Substitutions in a minibinder against a thioredoxin-dependent peroxiredoxin

The target was a thioredoxin-dependent peroxiredoxin from Marinilabiliaceae.

Target sequence: MKLKEKQFAPDFTATDIYGNTFRLSDLRGKKIVLGFYRNVACPFCNRRVHQLMLNSVKLKNSNAAIVFLFESSNEKLKKSTFHKGISPWPLIGDPEQEVYKKYGVGTSVMKMMRTFVSANPMKAMKEAKENGYDTEKDEDASMAMIPADFFINENFMIERAHYGKHMDDHVPLEDLLAFAEAK

Starting binder sequence: DDDDDDEYRYWIPDQTLPAARLFLEQLLRAVEDGDDDDDDEELLAEAIRYYREIVDAFIDYVRNGGGDPDLEAFFRAVKKFAVVALRLAERQ

The predicted pose of the binder on its target:
Amino acid sequence: MKLKEKQFAPDFTATDIYGNTFRLSDLRGKKIVLGFYRNVACPFCNRRVHQLMLNSVKLKNSNAAIVFLFESSNEKLKKSTFHKGISPWPLIGDPEQEVYKKYGVGTSVMKMMRTFVSANPMKAMKEAKENGYDTEKDEDASMAMIPADFFINENFMIERAHYGKHMDDHVPLEDLLAFAEAK
Amino acid sequence: DDDDDDEYRYWIPDQTLPAARLFLEQLLRAVEDGDDDDDDEELLAEAIRYYREIVDAFIDYVRNGGGDPDLEAFFRAVKKFAVVALRLAERQ
């Protein structure tokens, strides 16, 4: 049930890591970058988060809303000093994968295997350690969750639906920045 | 009493690392599920051989305290396994 471009984004309500109610449709009128991430321990996901943090001035100037969903629980996300640095962008744990299912985001063992052919897990782990976003354990997390990214325009319509082909396949950073900064 | 099973589980990583164990089990299941014809016994045997290399490298990694050379060997073995697994899936 993958979503298509030019459809309305599915709305959802969730609780963020600080206990606040989050509703996606409250962001209507803004550009929204909605990211579906793996668990807190994933070096690929943490590299992407780090990249977005390094571009925070550009993203704040764009007035785009950046929203982070993780399959790790809010409790595990709150323990992570690195992930708390996402503030003030919304950070939401969805361990039951309820929002993931609405967006057709899920696990794939074949895409997990493709990660080891098309990406470099060892390099990603070394980079995570060197840059201070090395992993914290999440033994309850799915092993085969594949990331996805959605660009939702000011009219609450999906402009880009990026379903990863493997675990290191988030939408290109330059495309995200171009979307956020347009107009 | 639960300790009595540790020798029996040498082919599966230590229970203290259940995420790694689950990962290895999912790899093996993907190869078994991708082989519908039974004619791919050579590729399946190759995949099982590389799976054994992954287990051996992981055991060394745990025993040696998580050193980079053992982790490199682990990921190298996983890559070999993944190449064969993807070939099996493509032949379907």

All structures and effects on binding described here were predicted by computation, and none was measured.

1. The first design combined A19I and L27E in helix 1 of the binder and scored below the starting sequence, which remained the template. The substitutions enlarged a small nonpolar side chain and turned a hydrophobic one acidic. Neither binder could be placed reliably on the target, so contacts did not explain the difference.

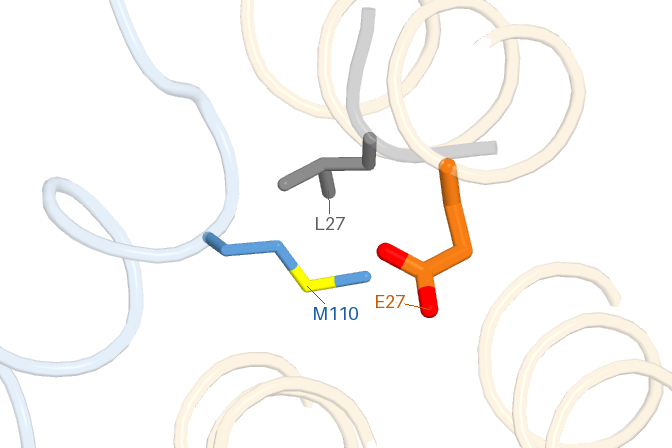
L27E is shown with target M110, with the old side chain in gray, the new one in orange and the target in blue. Only one of the repeated predictions is pictured each time, with dashes for its possible hydrogen bonds; the discussion ignores those that don't recur across predictions.

2. With D5Y and P18A, both in helix 1, predicted affinity rose sharply, and this design became the template. The binder now took a defined position, with Y5 against target K129 and D134, and A18 against target M143. Tyrosine may have removed an unfavorable charge near D134, while alanine, which unlike proline has a backbone NH, may have steadied the helix. Their contributions could not be separated.

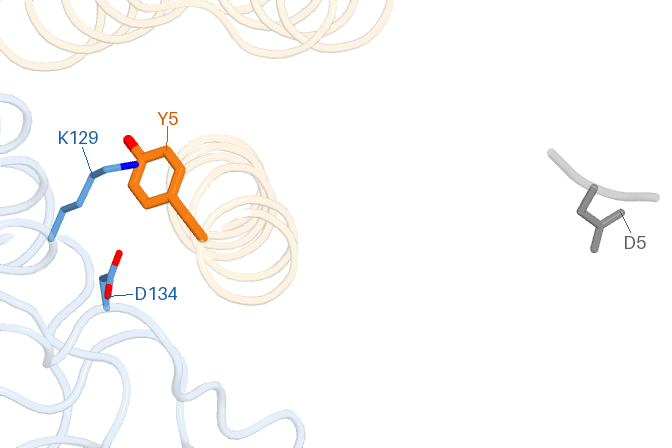
D5Y is shown with target K129 and D134.

3. L71A, in helix 3, scored far below the template. The leucine had rested against target M122 and M125, and the alanine variant had no reliable placement. A methyl group probably could not reach these two methionines, which suggests that the interface depended on hydrophobic bulk here.

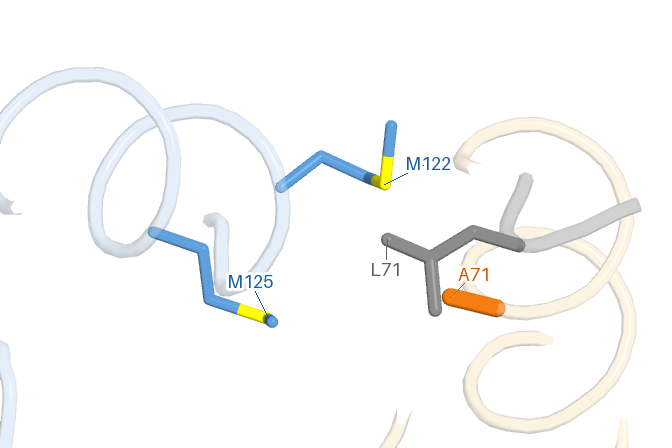
L71A is shown with target M122 and M125.

4. Predicted affinity fell steeply when E72I and K79E were introduced into helix 3. Binder E72 had only grazed target M122, whereas K79 had lain against target V117, and after the substitutions the binding arrangement was uncertain. Glutamate offers a valine less hydrocarbon than lysine does, although either substitution could have caused the loss.

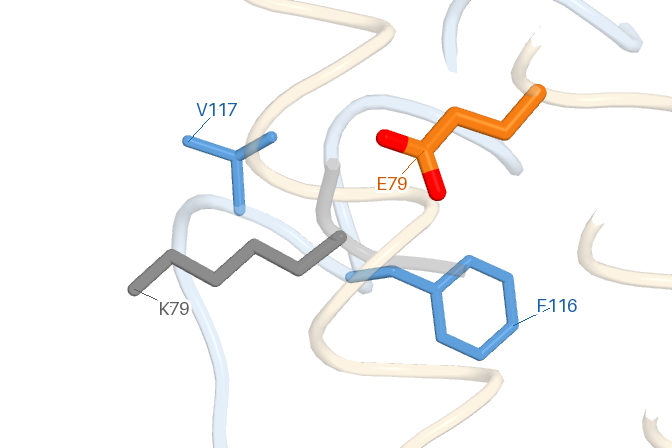
K79E is shown with target F116 and V117.

5. The helix 1 pair I12V and L22W scored far below the template. Binder I12 had touched target M125, but the shorter valine made no consistent contact, while W22 met target V109 as leucine had. Binder Y5 also lost target K129, and binder Y8 lost its hydrogen bond to the backbone of target A41. Shrinking one side chain and enlarging another may have shifted the helix.

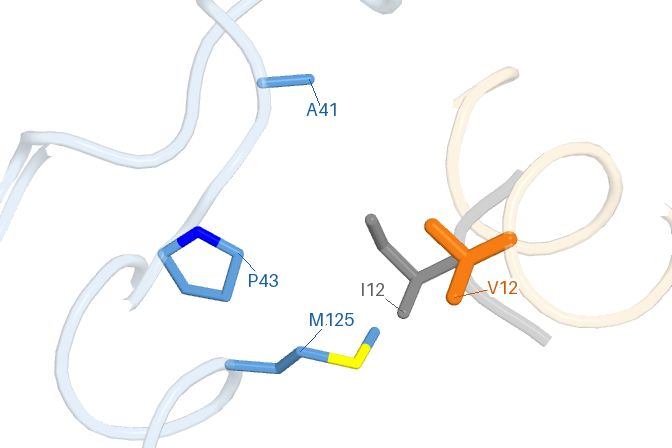
I12V is shown with target A41, P43 and M125.

6. Y5E in helix 1, together with L86M in helix 3, brought a large fall in predicted affinity. Binder Y5 had contacted target K129 and D134, and L86 had sat against target M110, M113 and R114, but the variant could not be positioned with confidence. Both an acid near D134 and a more flexible side chain at position 86 were plausible causes.

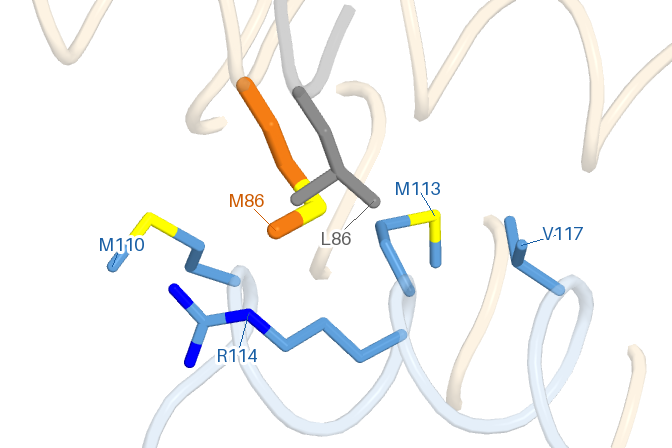
L86M is shown with target M110, M113, R114 and V117.

7. F81Y, in helix 3, scored above the template and was carried forward alongside D5Y and P18A. Tyrosine preserved the ring's contact with target M113 and added a hydroxyl. Binder A20 now also reached M113, while binder Y8 lost its hydrogen bond to the backbone of target A41. Fuller packing around the methionine may have outweighed that bond, which appeared dispensable.

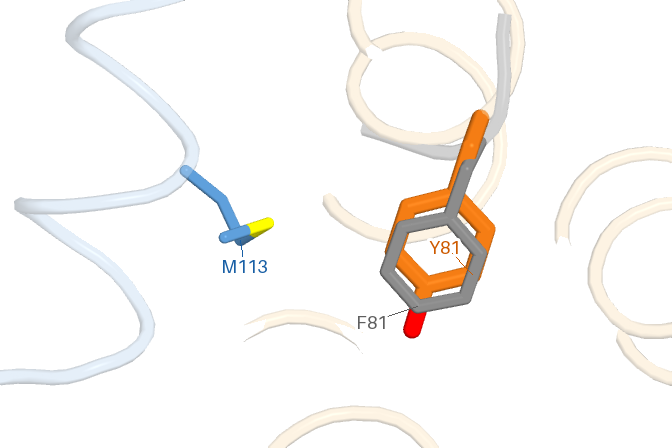
F81Y is shown with target M113.

8. Against this new template, Y8W in helix 1 and D68E in helix 3 made predicted affinity fall sharply. Binder Y8 had leaned on target D134, and binder D68 on target M122, whereas the variant had no dependable position. The substitutions kept the aromatic and acidic character but added size, so one or both sites may have lacked room.

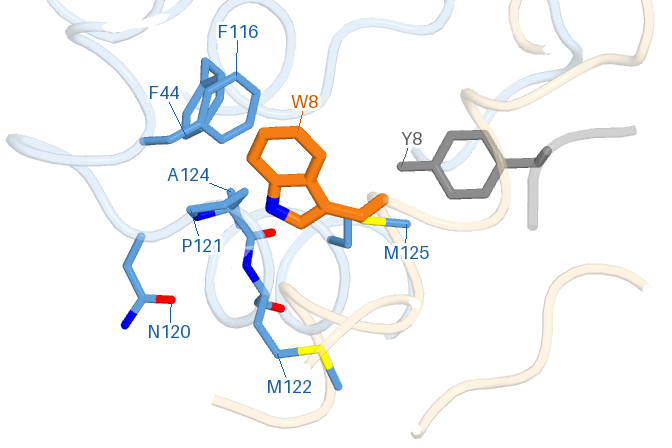
Y8W is shown with target residues including F44, F116, P121 and M125.

9. A design with A18L in helix 1 and L86I in helix 3 scored about level with the template, which was retained. Like alanine, binder L18 touched target M143. Binder I86 kept target M113 and R114 but lost M110, and binder E90 gained a salt bridge to R114. Both substitutions may have been tolerated, or their gains and losses may have cancelled.

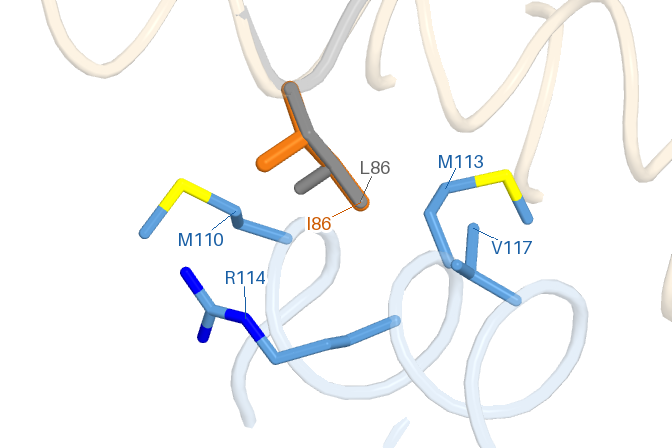
L86I is shown with target M110, M113, R114 and V117.

10. Predicted affinity fell with L22F in helix 1 and L71Y in helix 3. The rings kept the leucines' target partners, V109 for F22 and both M122 and M125 for Y71. However, binder A18, A20 and D68 lost touch with target M143, M113 and M122, respectively. One or both rings may have held the neighboring surfaces apart.

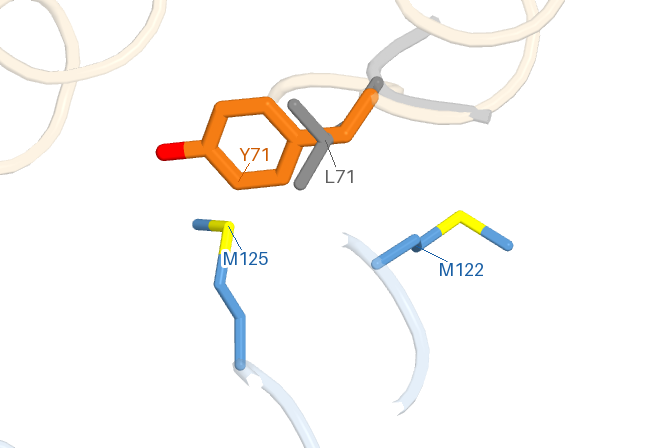
L71Y is shown with target M122 and M125.

11. Combining I12V with A18P in helix 1 gave a design that scored far below the template. Binder I12 and A18 had met target M125 and M143, respectively, and the variant lacked a reliable placement. The result was consistent with valine being too short, as in design 5, and with proline disturbing the helix, but it isolated neither effect.

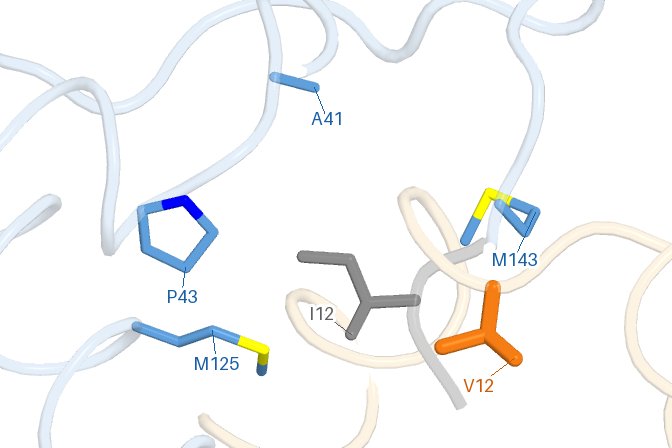
I12V is shown with target A41, P43, M125 and M143.

12. When Y8W in helix 1 was paired with K79R in helix 3, predicted affinity fell greatly. Binder Y8 had contacted target D134, and K79 had contacted target V117, but the new complex was poorly defined. Tryptophan was a shared suspect with design 8, although arginine's broad charged end might also have fitted poorly beside the valine.

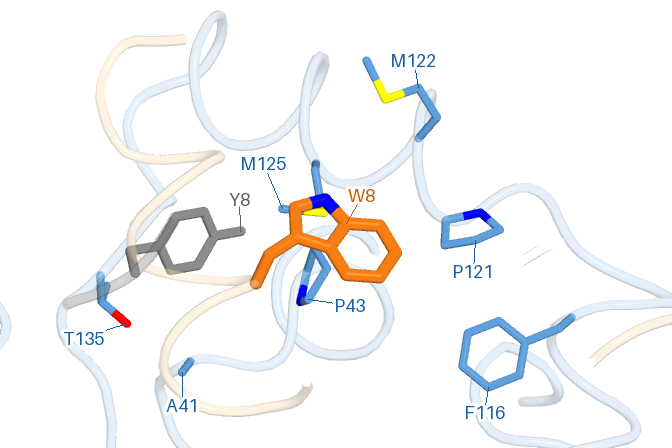
Y8W is shown with target residues including A41, F116, M125 and T135.

13. The single substitution E72M, in helix 3, scored far below the template. The glutamate had made only marginal contact with target M122, yet the variant could not be placed reliably, so direct contacts did not explain the result. Since design 4 also made this position hydrophobic, a charged surface here may have helped to determine which face of the binder met the target.

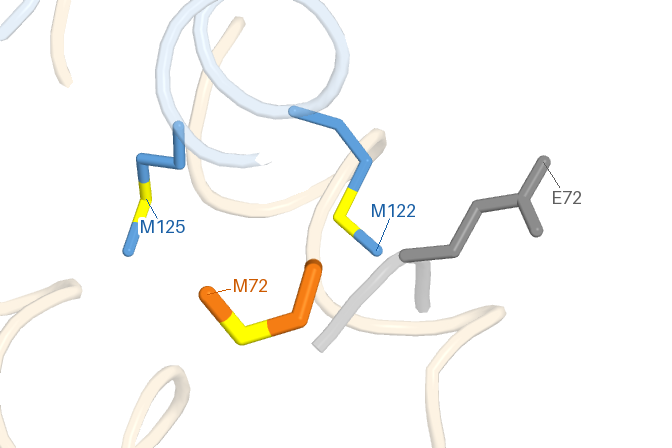
E72M is shown with target M122 and M125.

14. A19Q in helix 1 and L86F in helix 3 produced a steep fall in predicted affinity. Binder A19 had nestled against target M112 and M143, and L86 against target M110, M113 and R114. No clear arrangement emerged for the variant. Either a larger, polar glutamine among methionines or a rigid ring replacing leucine could have disrupted the fit.

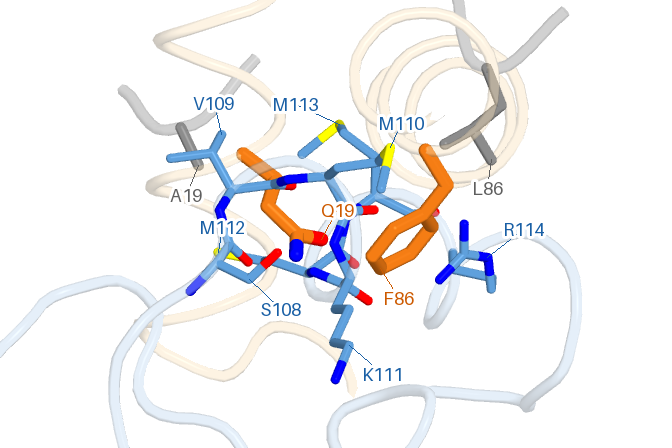
L86F and A19Q are shown with target residues S108 through R114.

15. W11L, in helix 1, scored far below the template. The tryptophan had spanned target loop residues A41, K137 and D138, and with leucine the binder's position became uncertain. Hydrophobic character alone was apparently insufficient, and the broad indole ring was probably needed to bridge these loops.

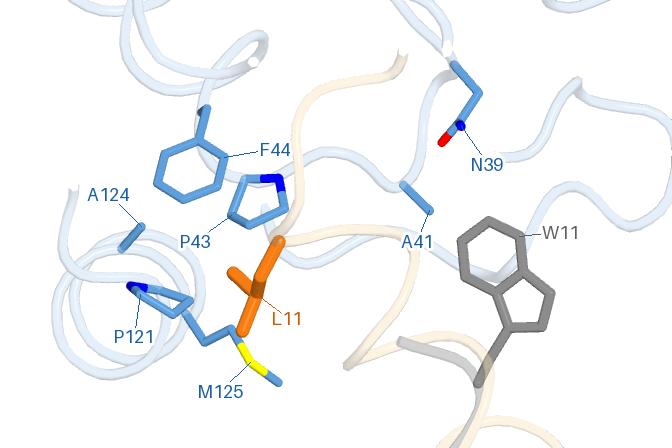
W11L is shown with target residues including N39, A41, P43 and F44.

The best design overall was design 7, which carried D5Y, P18A and F81Y. It scored far above the starting binder, and its interface was predicted with confidence.

Final binder sequence: DDDDYDEYRYWIPDQTLAAARLFLEQLLRAVEDGDDDDDDEELLAEAIRYYREIVDAFIDYVRNGGGDPDLEAFFRAVKKYAVVALRLAERQ

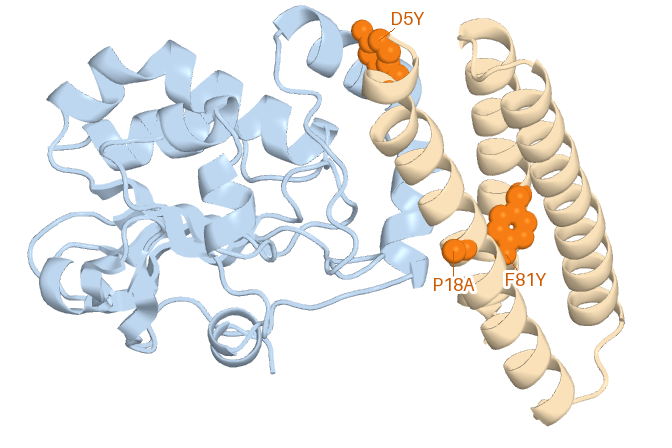
The final complex is shown with the target in pale blue, the binder in pale orange and the side chains that differ from the start as orange spheres.

The predictions favored a closely fitted, largely hydrophobic face on binder helices 1 and 3, set against a methionine-rich target surface. Single substitutions gave the clearest support for a broad aromatic at 11, leucine over alanine at 71, tyrosine over phenylalanine at 81 and glutamate over methionine at the peripheral position 72. In the final model, binder F23 covered target V109, M110 and M113, binder F75 covered target F116, P121, M122 and M125, and binder E7 formed a salt bridge with target K137, although these binder positions were never varied.

Paired substitutions pointed more tentatively to keeping binder Y8, I12, a small A19, D68, K79 and branched aliphatic side chains at 22 and 86. Binder Y5 was favored in combination with A18, though it was not among the final model's contacts. On the whole, the predictions favored avoiding proline at 18, an acid at 5, smaller side chains at 11, 12 and 71, a hydrophobic residue at 72, and aromatic rings in place of the interface leucines.